# Fitting an antibody to a GRAM domain-containing protein

A lone histidine sits on a loop of our target, a GRAM domain-containing protein from a Marinimicrobia bacterium. Facing it and the nearby strands is an antibody Fv. All structures here are computed, and every verdict on binding comes from prediction, not measurement.

Target: MNNTYYATEAEITCTGNDRVVTAEIDNFKFQDSLTAFIATNKIPMKWTGRVYVGNAHGMEFTTPGPKELAKAFSRRR

Starting antibody: VH: QVQLQQSGAELVKPGASVKLSCKASGYTFDFNEFHWVKQRPGQGLEWIGEIDTGFGSTNYNQIFEGKATLTVDKSSTTAYLQLSSLTSEDSAVYYCARRDDDPFVISYWGQGTSVTVSS VL: DIVMTQSPSSLTVTAGEKVTMTCKSSQSLFLEFLGLNFLTWYQQIPGQPPKLLIYWASTLASGVPDRFTGSGSGTDFTLTISSVQAEDLAVYYCQNLLSPRKTFGVGTKLELK

Backbone model:
């Protein structure tokens, strides 16, 4: 178990219209799952081997997941 | 087919607390929500709040903060509404409701639980 | 919080009449990311729990007769019943599903003469 720290937001793409939003996420499990919040609506997303994918509102969403933040604490200047 | 079975009618005294239940059966999605709605006799629908079945996180209508407490038992897919410090204003029918998985909108409603606060 | 204003408060009509009721939100319910209006309509027949009628402002829920039509976008929404039937006697509620507080309108009561 590594002490890697991740952002609490991720870029979410709606594949049907190619639009992207930055959304708050929760319960992130690296290369397994996360929950995205779009307009206070939960979208559970599962890792597919390349991106996280979720379905809601008759639409499909993808995300690469949250950015890793470990570098922020190691930055010298 | 999702079904919501609510607990039976309650007759309680002012100042007491009551805990209502709503059991979901049928297909359930790991991260879904229970919503609670109050309706006084002859009055409209009033959204109390929501609680998810995955993480137990809550979101309350501000006017019910301190009055209502939402909890969930994930293993039995049962949601609970606790009402504290009951007054006659709390006499109402209380509904639980739940989102469908697709479309993700509130589609399923319980039969309602009547709460009567009487001296 | 988004305030939901429904009008009129009640309607008394004869069977077969066309009825229109409105729901206005204090802020837009249109989410550009999805291209959807997060507005639902419910029907509540006396003595019954609410029933989902229309979602995303204009999509009929399963089993809802096609005499029901939802329309509008942004802040102004309309529910229309093209030819009212006896079973349509109910209170109709709109609800905002966009904001954290998922408020209802106060309802429009539909009565037949």
């Amino acid at each position: 178990m590594n002490n890697t720290y991740y952002a609490t937001e991720a870029e979410i793409t709606c594949t049907g219209n190619d639009r992207v939003v930055t959304a708050e996420i929760d319960n992130f499990k690296f290369q397994d799952s996360l929950t995205a919040f779009i307009a206070t609506n939960k979208i559970p997303m599962k890792w597919t081997g390349r991106v996280y994918v979720g379905n809601a509102h008759g639409m499909e969403f993808t995300t690469p997941g949250p950015k890793e933040l470990a570098k922020a604490f190691s930055r010298r200047r | 087919q999702v079904q919501l079975q609510q607990s039976g009618a309650e007759l309680v005294k002012p100042g007491a607390s009551v805990k209502l239940s709503c059991k979901a059966s049928g297909y359930t999605f790991d991260f879904n929500e229970f919503h609670w709605v109050k309706q006084r006799p002859g009055q409209g629908l009033e959204w109390i709040g929501e609680i998810d079945t995955g993480f137990g996180s809550t979101n309350y209508n501000q006017i019910f903060e301190g009055k209502a407490t939402l909890t969930v038992d994930k293993s039995s897919t049962t949601a609970y509404l606790q009402l504290s410090s009951l007054t006659s204003e709390d006499s109402a029918v209380y509904y639980c409701a739940r989102r469908d998985d697709d479309p993700f909108v509130i589609s399923y409603w319980g039969q309602g639980t009547s709460v009567t606060v009487s001296s | 919080d988004i305030v939901m204003t429904q009008s009129p408060s009640s309607l008394t009509v004869t069977a077969g009449e066309k009825v229109t009721m409105t729901c206005k939100s204090s802020q837009s319910l249109f989410l550009e990311f999805l291209g959807l209006n997060f507005l639902t309509w419910y029907q509540q027949i006396p003595g019954q729990p609410p029933k989902l009628l229309i979602y995303w402002a204009s999509t009929l829920a399963s089993g809802v007769p096609d005499r029901f039509t939802g329309s509008g976008s942004g802040t102004d929404f309309t529910l229309t019943i093209s030819s009212v039937q006896a079973e349509d006697l109910a209170v109709y509620y709109c609800q905002n599903l966009l904001s954290p507080r998922k408020t209802f309108g106060v309802g429009t009561k539909l009565e037949l003469k």

H: and L: mark the antibody's heavy and light chains, each numbered sequentially. Residues without a prefix belong to the target. Each variant is built on, and compared with, the best design so far.

## The first light-chain loop

Problem: L:Phe33 nestles among Ile12, Cys14, Val20, Val21, Ile38 and Phe61, while L:Phe38 touches His57. What do L:Phe33 to Gln and L:Phe38 to Tyr do?

Solution: The pair is computed to be unfavorable, and no reliable binding pose emerges. Polar glutamine probably suits that greasy pocket poorly, though tyrosine may contribute.

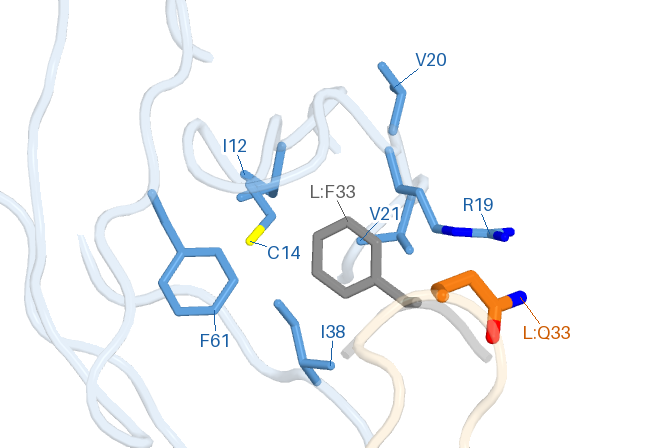
L:Phe33 to Gln among Ile12, Val21, Ile38 and Phe61, with the old side chain gray, the new one orange and target residues blue. In every panel, a dashed line is a polar contact in that particular model; a bond that most other predictions lack is treated as absent in the text.

Problem: L:Leu31 rests against Ala39. How does L:Leu31 to Arg fare alongside L:Phe38 to Leu, next to His57?

Solution: This variant scores below the start, with an uncertain pose. Adding charge beside alanine or removing the ring beside histidine could be responsible.

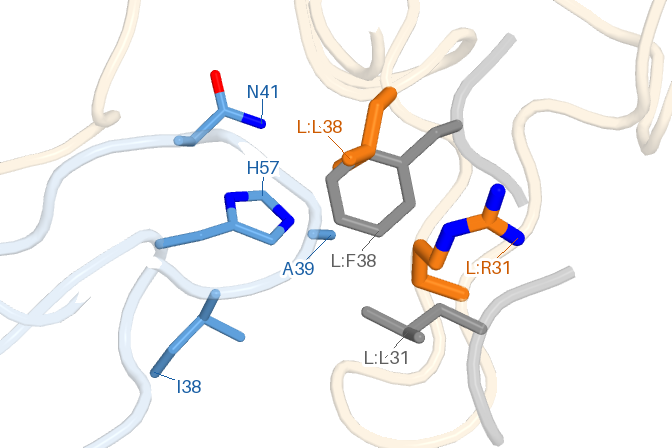
L:Leu31 to Arg and L:Phe38 to Leu near Ala39 and His57.

## Around Lys42 and Thr40

Problem: H:Phe29 contacts Pro44, and H:Asp52 lies against Lys42. What follows from H:Phe29 to Met with H:Asp52 to Tyr?

Solution: The predicted effect is negative, and the antibody has no dependable placement. Losing an acid beside the lysine is one plausible cause.

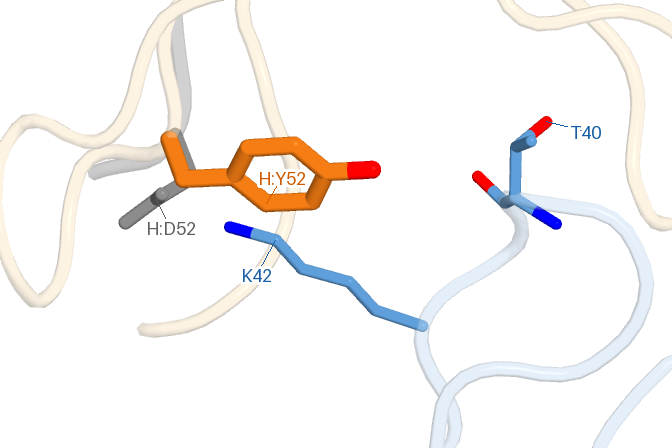
H:Asp52 to Tyr near Thr40 and Lys42, laid onto the earlier design's pose.

Problem: L:Leu97, in the third light-chain loop, only grazes Ala39, Thr40 and Asn41. Does L:Leu97 to Ser matter?

Solution: It is predicted to be deleterious and leaves the pose unresolved. Such faint contacts don't explain this; perhaps the leucine supports the antibody's own loops.

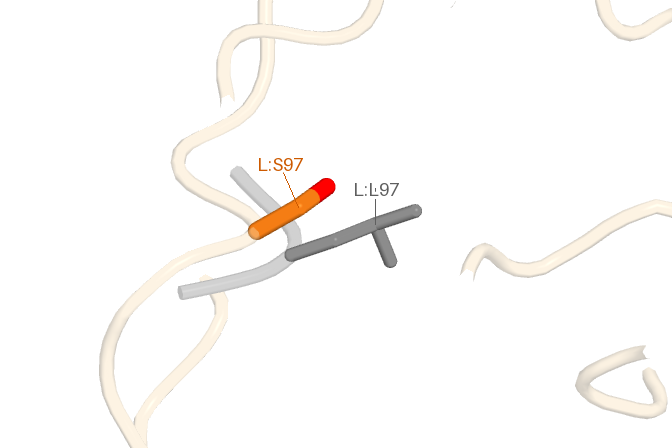
L:Leu97 to Ser, with no target residue close enough to draw.

## His57 and the hydrophobic pocket

Problem: H:Pro103, in the third heavy-chain loop, has no lasting contact with the target. What about H:Pro103 to Leu?

Solution: The substitution is predicted to boost binding and is carried forward. Leucine meets His57, H:Asp102 forms a backbone-to-backbone hydrogen bond with that histidine, and H:Phe104 reaches Ile43, although L:Leu31 leaves Ala39. Removing proline's rigid ring may let the loop settle closer.

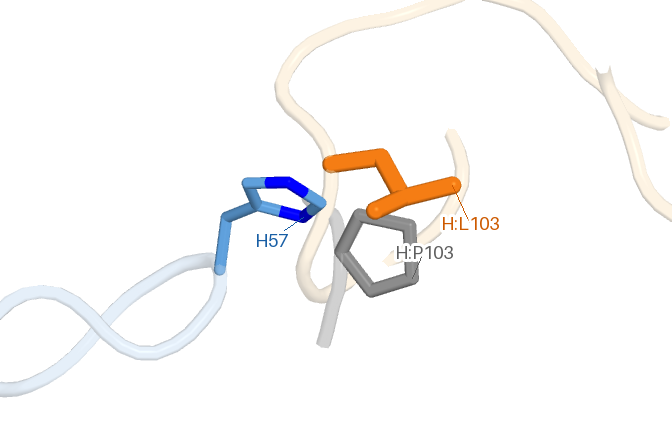
H:Pro103 to Leu beside His57.

Problem: L:Glu32 makes a salt bridge and a backbone hydrogen bond with Arg19, and L:Phe33 fills its pocket. What happens with L:Glu32 to Asp and L:Phe33 to Ile?

Solution: The variant scores far below the best design so far, with no credible pose. Both substitutions keep their chemical class, so size and shape likely matter: isoleucine cannot fill a space as a flat ring does.

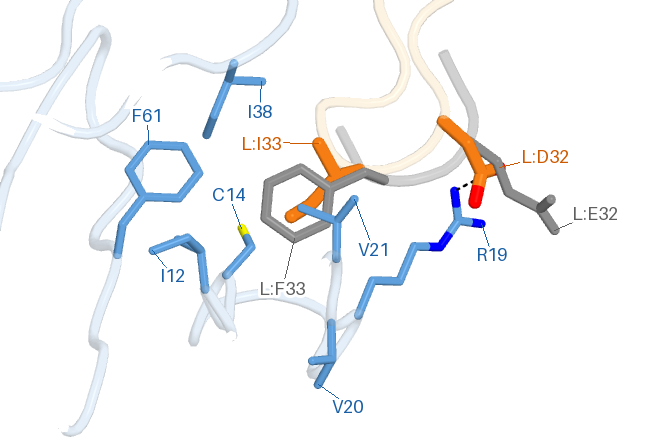
L:Glu32 to Asp and L:Phe33 to Ile near Arg19, Val21, Ile38 and Phe61.

## The stretch from Thr40 to Ile43

Problem: H:Phe104 sits against Asn41, Ile43 and Ala56, and L:Lys102 hydrogen-bonds to Thr40. How do H:Phe104 to Tyr and L:Lys102 to Arg compare?

Solution: Together they are computed to be favorable, and both stay. Tyrosine trades Ile43 for His57 and hydrogen-bonds to the Lys42 backbone. Arginine holds both the side chain and backbone of Thr40, and H:Asp102 gains a backbone bond with Gly58. The added hydrogen bonds probably help, but the credit cannot be divided.

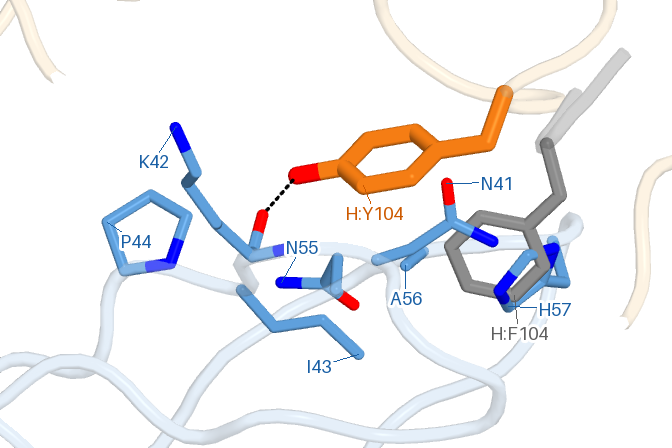
H:Phe104 to Tyr among Asn41, Lys42, Ala56 and His57.

Problem: H:Tyr104 now spans Asn41, Lys42, Ala56 and His57, while the L:Glu32 backbone bonds to Arg19. What comes of H:Tyr104 to Gly with L:Glu32 to Asp?

Solution: The combination is predicted to diminish binding. Aspartate keeps the backbone bond and forms a salt bridge with Arg19, but glycine merely brushes Asn41 and His57. The missing tyrosine side chain is the likelier cause.

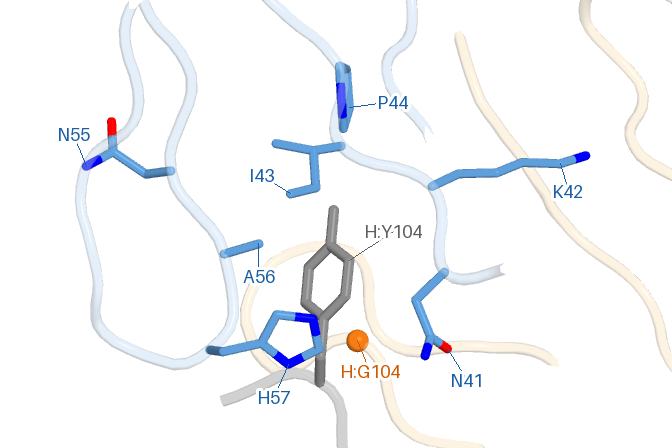
H:Tyr104 to Gly near Asn41, Lys42, Ala56 and His57.

Problem: H:Asp52 forms a salt bridge with Lys42, which H:Thr58 just skims. What is the effect of H:Asp52 to Pro and H:Thr58 to Gly?

Solution: The predicted effect is negative. Proline hardly reaches Lys42, glycine makes no stable contact, and H:Ser57 loses its backbone bond to the lysine. Lost charge pairing and an altered loop shape are both plausible reasons.

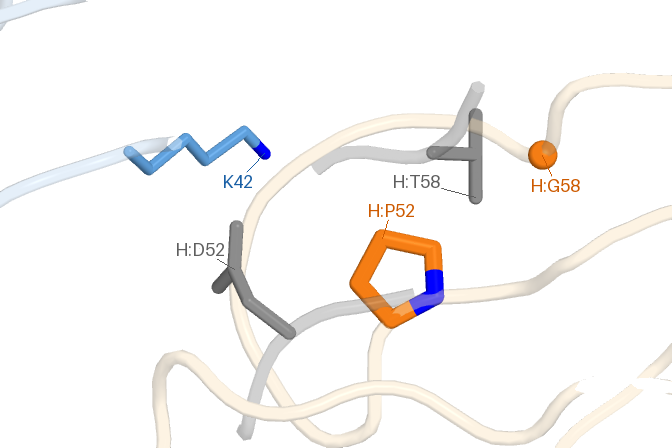
H:Asp52 to Pro and H:Thr58 to Gly beside Lys42.

## The rim of the pocket

Problem: L:Leu34 touches His57, Met59 and Phe61, and H:Tyr104 bonds to the Lys42 backbone. How does L:Leu34 to Phe fare with H:Tyr104 to Leu?

Solution: This pair scores below the best design so far. Phenylalanine gains Ile38 and Ile43 but leaves His57, and its neighbor L:Phe33 loses a backbone bond to Asn17. The new leucine retains only Ala56. Crowding at the rim or lost tyrosine contacts could account for it.

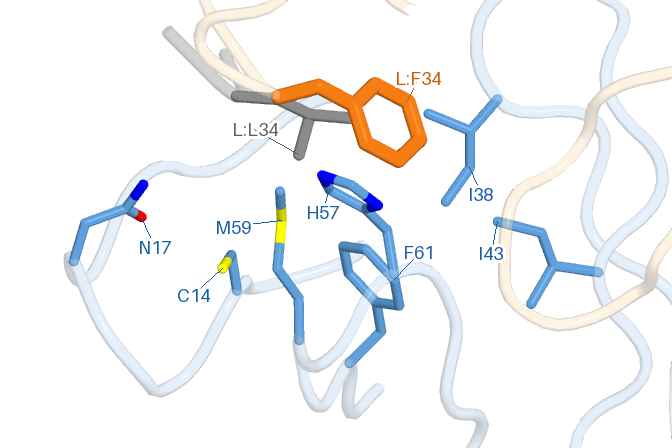
L:Leu34 to Phe near Ile38, Ile43, Met59 and Phe61.

Problem: L:Leu31 now lies only loosely against Ile38 and Ala39. Does L:Leu31 to Ile make a difference?

Solution: It is predicted to be neutral and is not kept. Isoleucine just grazes Ala39, so a similar side chain at this peripheral spot presumably changes little.

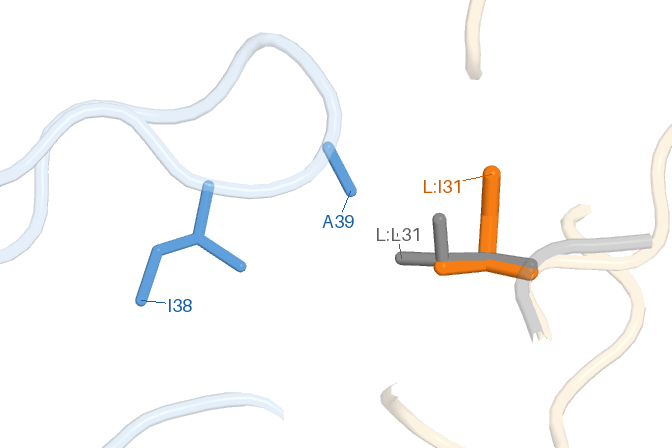
L:Leu31 to Ile near Ile38 and Ala39.

Problem: L:Gly35 has no regular target partner, and L:Leu36 leans on Met59. What do L:Gly35 to Glu and L:Leu36 to Arg bring?

Solution: The pair is predicted to be beneficial and joins the design. Glutamate forms a salt bridge with Arg19, while arginine keeps the Met59 contact and hydrogen-bonds to the His57 backbone. These long side chains seem to find polar partners that their predecessors could not use.

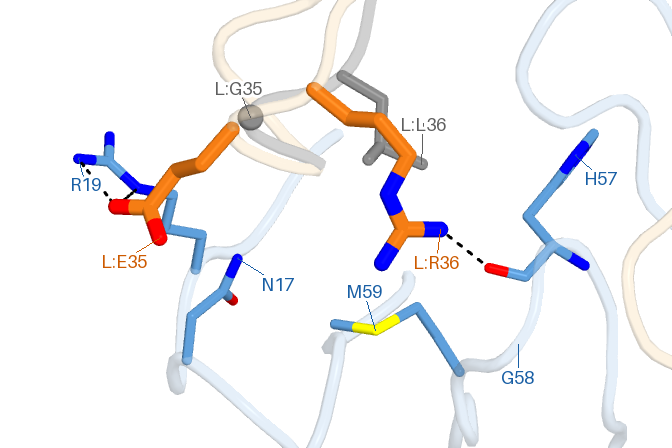
L:Gly35 to Glu and L:Leu36 to Arg near Arg19, His57 and Met59.

## From Thr40 across to Phe61

Problem: H:Tyr104 contacts Asn41, Ile43, Ala56 and His57, and L:Arg102 grips Thr40. What results from H:Tyr104 to Asp and L:Arg102 to Asp?

Solution: The predicted effect is strongly negative, and no trustworthy pose remains. Short, acidic aspartate probably replaces neither the ring's surface nor arginine's reach and hydrogen-bond donors.

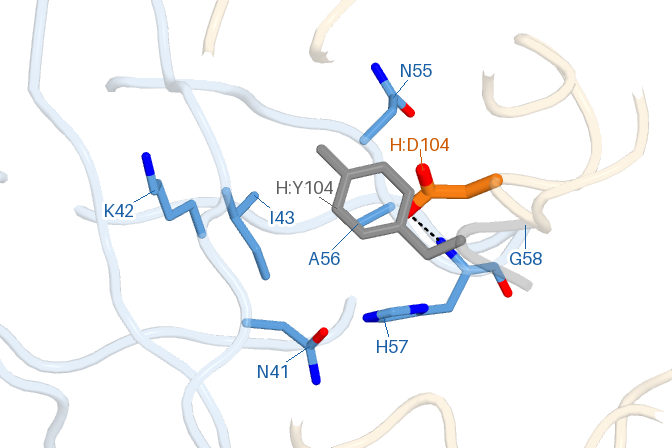
H:Tyr104 to Asp among Asn41, Ile43, Ala56 and His57.

Problem: L:Leu34 now meets Cys14, His57 and Phe61, while L:Pro100 rests on Thr40. What about L:Leu34 to Val with L:Pro100 to Tyr?

Solution: The variant scores above the best design so far and replaces it. Valine keeps only Phe61, tyrosine stays on Thr40, and L:Glu32 lies closer against Arg19 as L:Glu35 eases away. The contacts offer no clear explanation, and either substitution could be responsible.

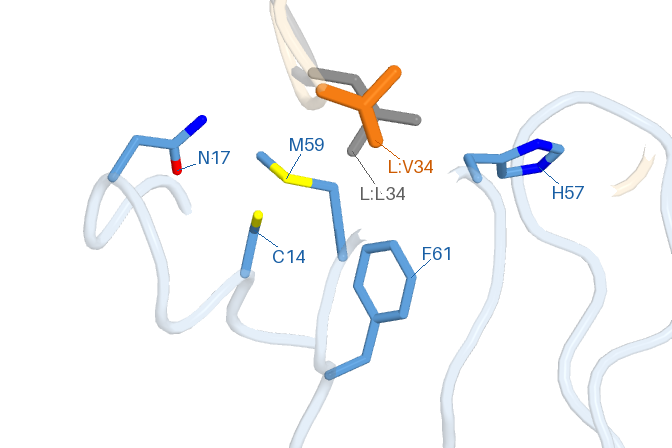
L:Leu34 to Val near Cys14, His57 and Phe61.

## Between Asn41 and His57

Problem: H:Tyr104 touches Asn41, Ile43, Ala56 and His57 and bonds to the Lys42 backbone; L:Phe38 touches Ala39 and His57. What do H:Tyr104 to Leu and L:Phe38 to Leu do?

Solution: They are computed to be highly unfavorable. H:Leu104 reaches the same neighbors but lacks the hydrogen bond, L:Leu38 loses Ala39, and L:Glu32 loses its backbone bond to Arg19. Leucines likely cover this surface less fully than rings do.

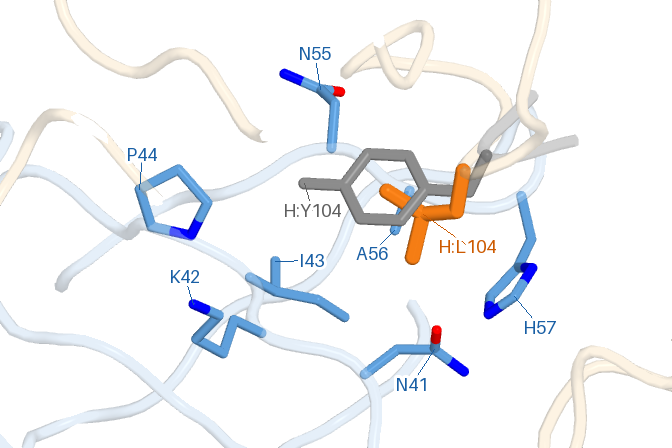
H:Tyr104 to Leu near Asn41, Lys42, Ile43 and His57.

Problem: Starting from those same tyrosine contacts, what does H:Tyr104 to Leu do alone?

Solution: It is predicted to diminish binding, though less than the pair. Leucine touches only Ile43 and Ala56, the tyrosine's hydrogen bond disappears, and backbone bonds to the target's His57 and Gly58 are partly lost. Tyrosine thus appears to matter in its own right, and the steeper drop with the pair suggests L:Phe38 does too.

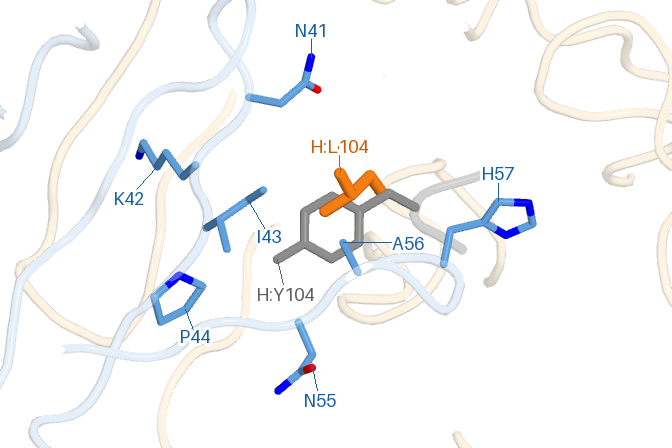
H:Tyr104 to Leu alone, near Ile43, Ala56 and His57.

## The whole interface

The overall best design carries H:Pro103 to Leu, H:Phe104 to Tyr, L:Lys102 to Arg, L:Gly35 to Glu, L:Leu36 to Arg, L:Leu34 to Val and L:Pro100 to Tyr. It scores far above the start, with a confidently predicted interface.

Final antibody: VH: QVQLQQSGAELVKPGASVKLSCKASGYTFDFNEFHWVKQRPGQGLEWIGEIDTGFGSTNYNQIFEGKATLTVDKSSTTAYLQLSSLTSEDSAVYYCARRDDDLYVISYWGQGTSVTVSS VL: DIVMTQSPSSLTVTAGEKVTMTCKSSQSLFLEFVERNFLTWYQQIPGQPPKLLIYWASTLASGVPDRFTGSGSGTDFTLTISSVQAEDLAVYYCQNLLSYRRTFGVGTKLELK

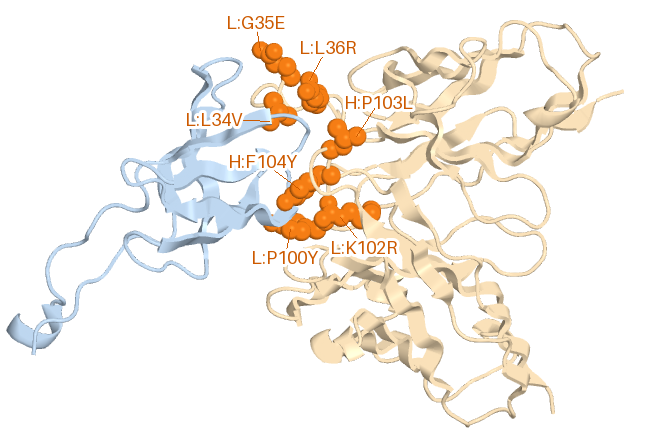
The final complex, with the target pale blue, the antibody pale orange and side chains that differ from the start as orange spheres.

The predictions favor an aromatic core: L:Phe33 in the pocket lined by Ile12, Val21, Ile38 and Phe61, L:Phe38 against His57, and H:Tyr104 between Asn41 and His57, bonding to the Lys42 backbone. Leucine is preferred to proline at H:103, where it accompanies backbone pairing between H:Asp102 and the histidine's loop.

Around that core, they favor acids facing the target's basic residues, with L:Glu32 and L:Glu35 at Arg19 and H:Asp52 at Lys42. Long hydrogen-bond donors suit the other polar sites: L:Arg102 at Thr40 and L:Arg36 at the His57 backbone. L:Val34 and L:Tyr100 are favored as a pair, and L:31 accepts leucine or isoleucine.

The predictions argue against replacing the core rings with smaller or nonaromatic side chains, removing the acid beside Lys42, or swapping L:Leu97 for serine. Much of this evidence comes from paired substitutions, so it is firmest for H:103, H:104 and L:97.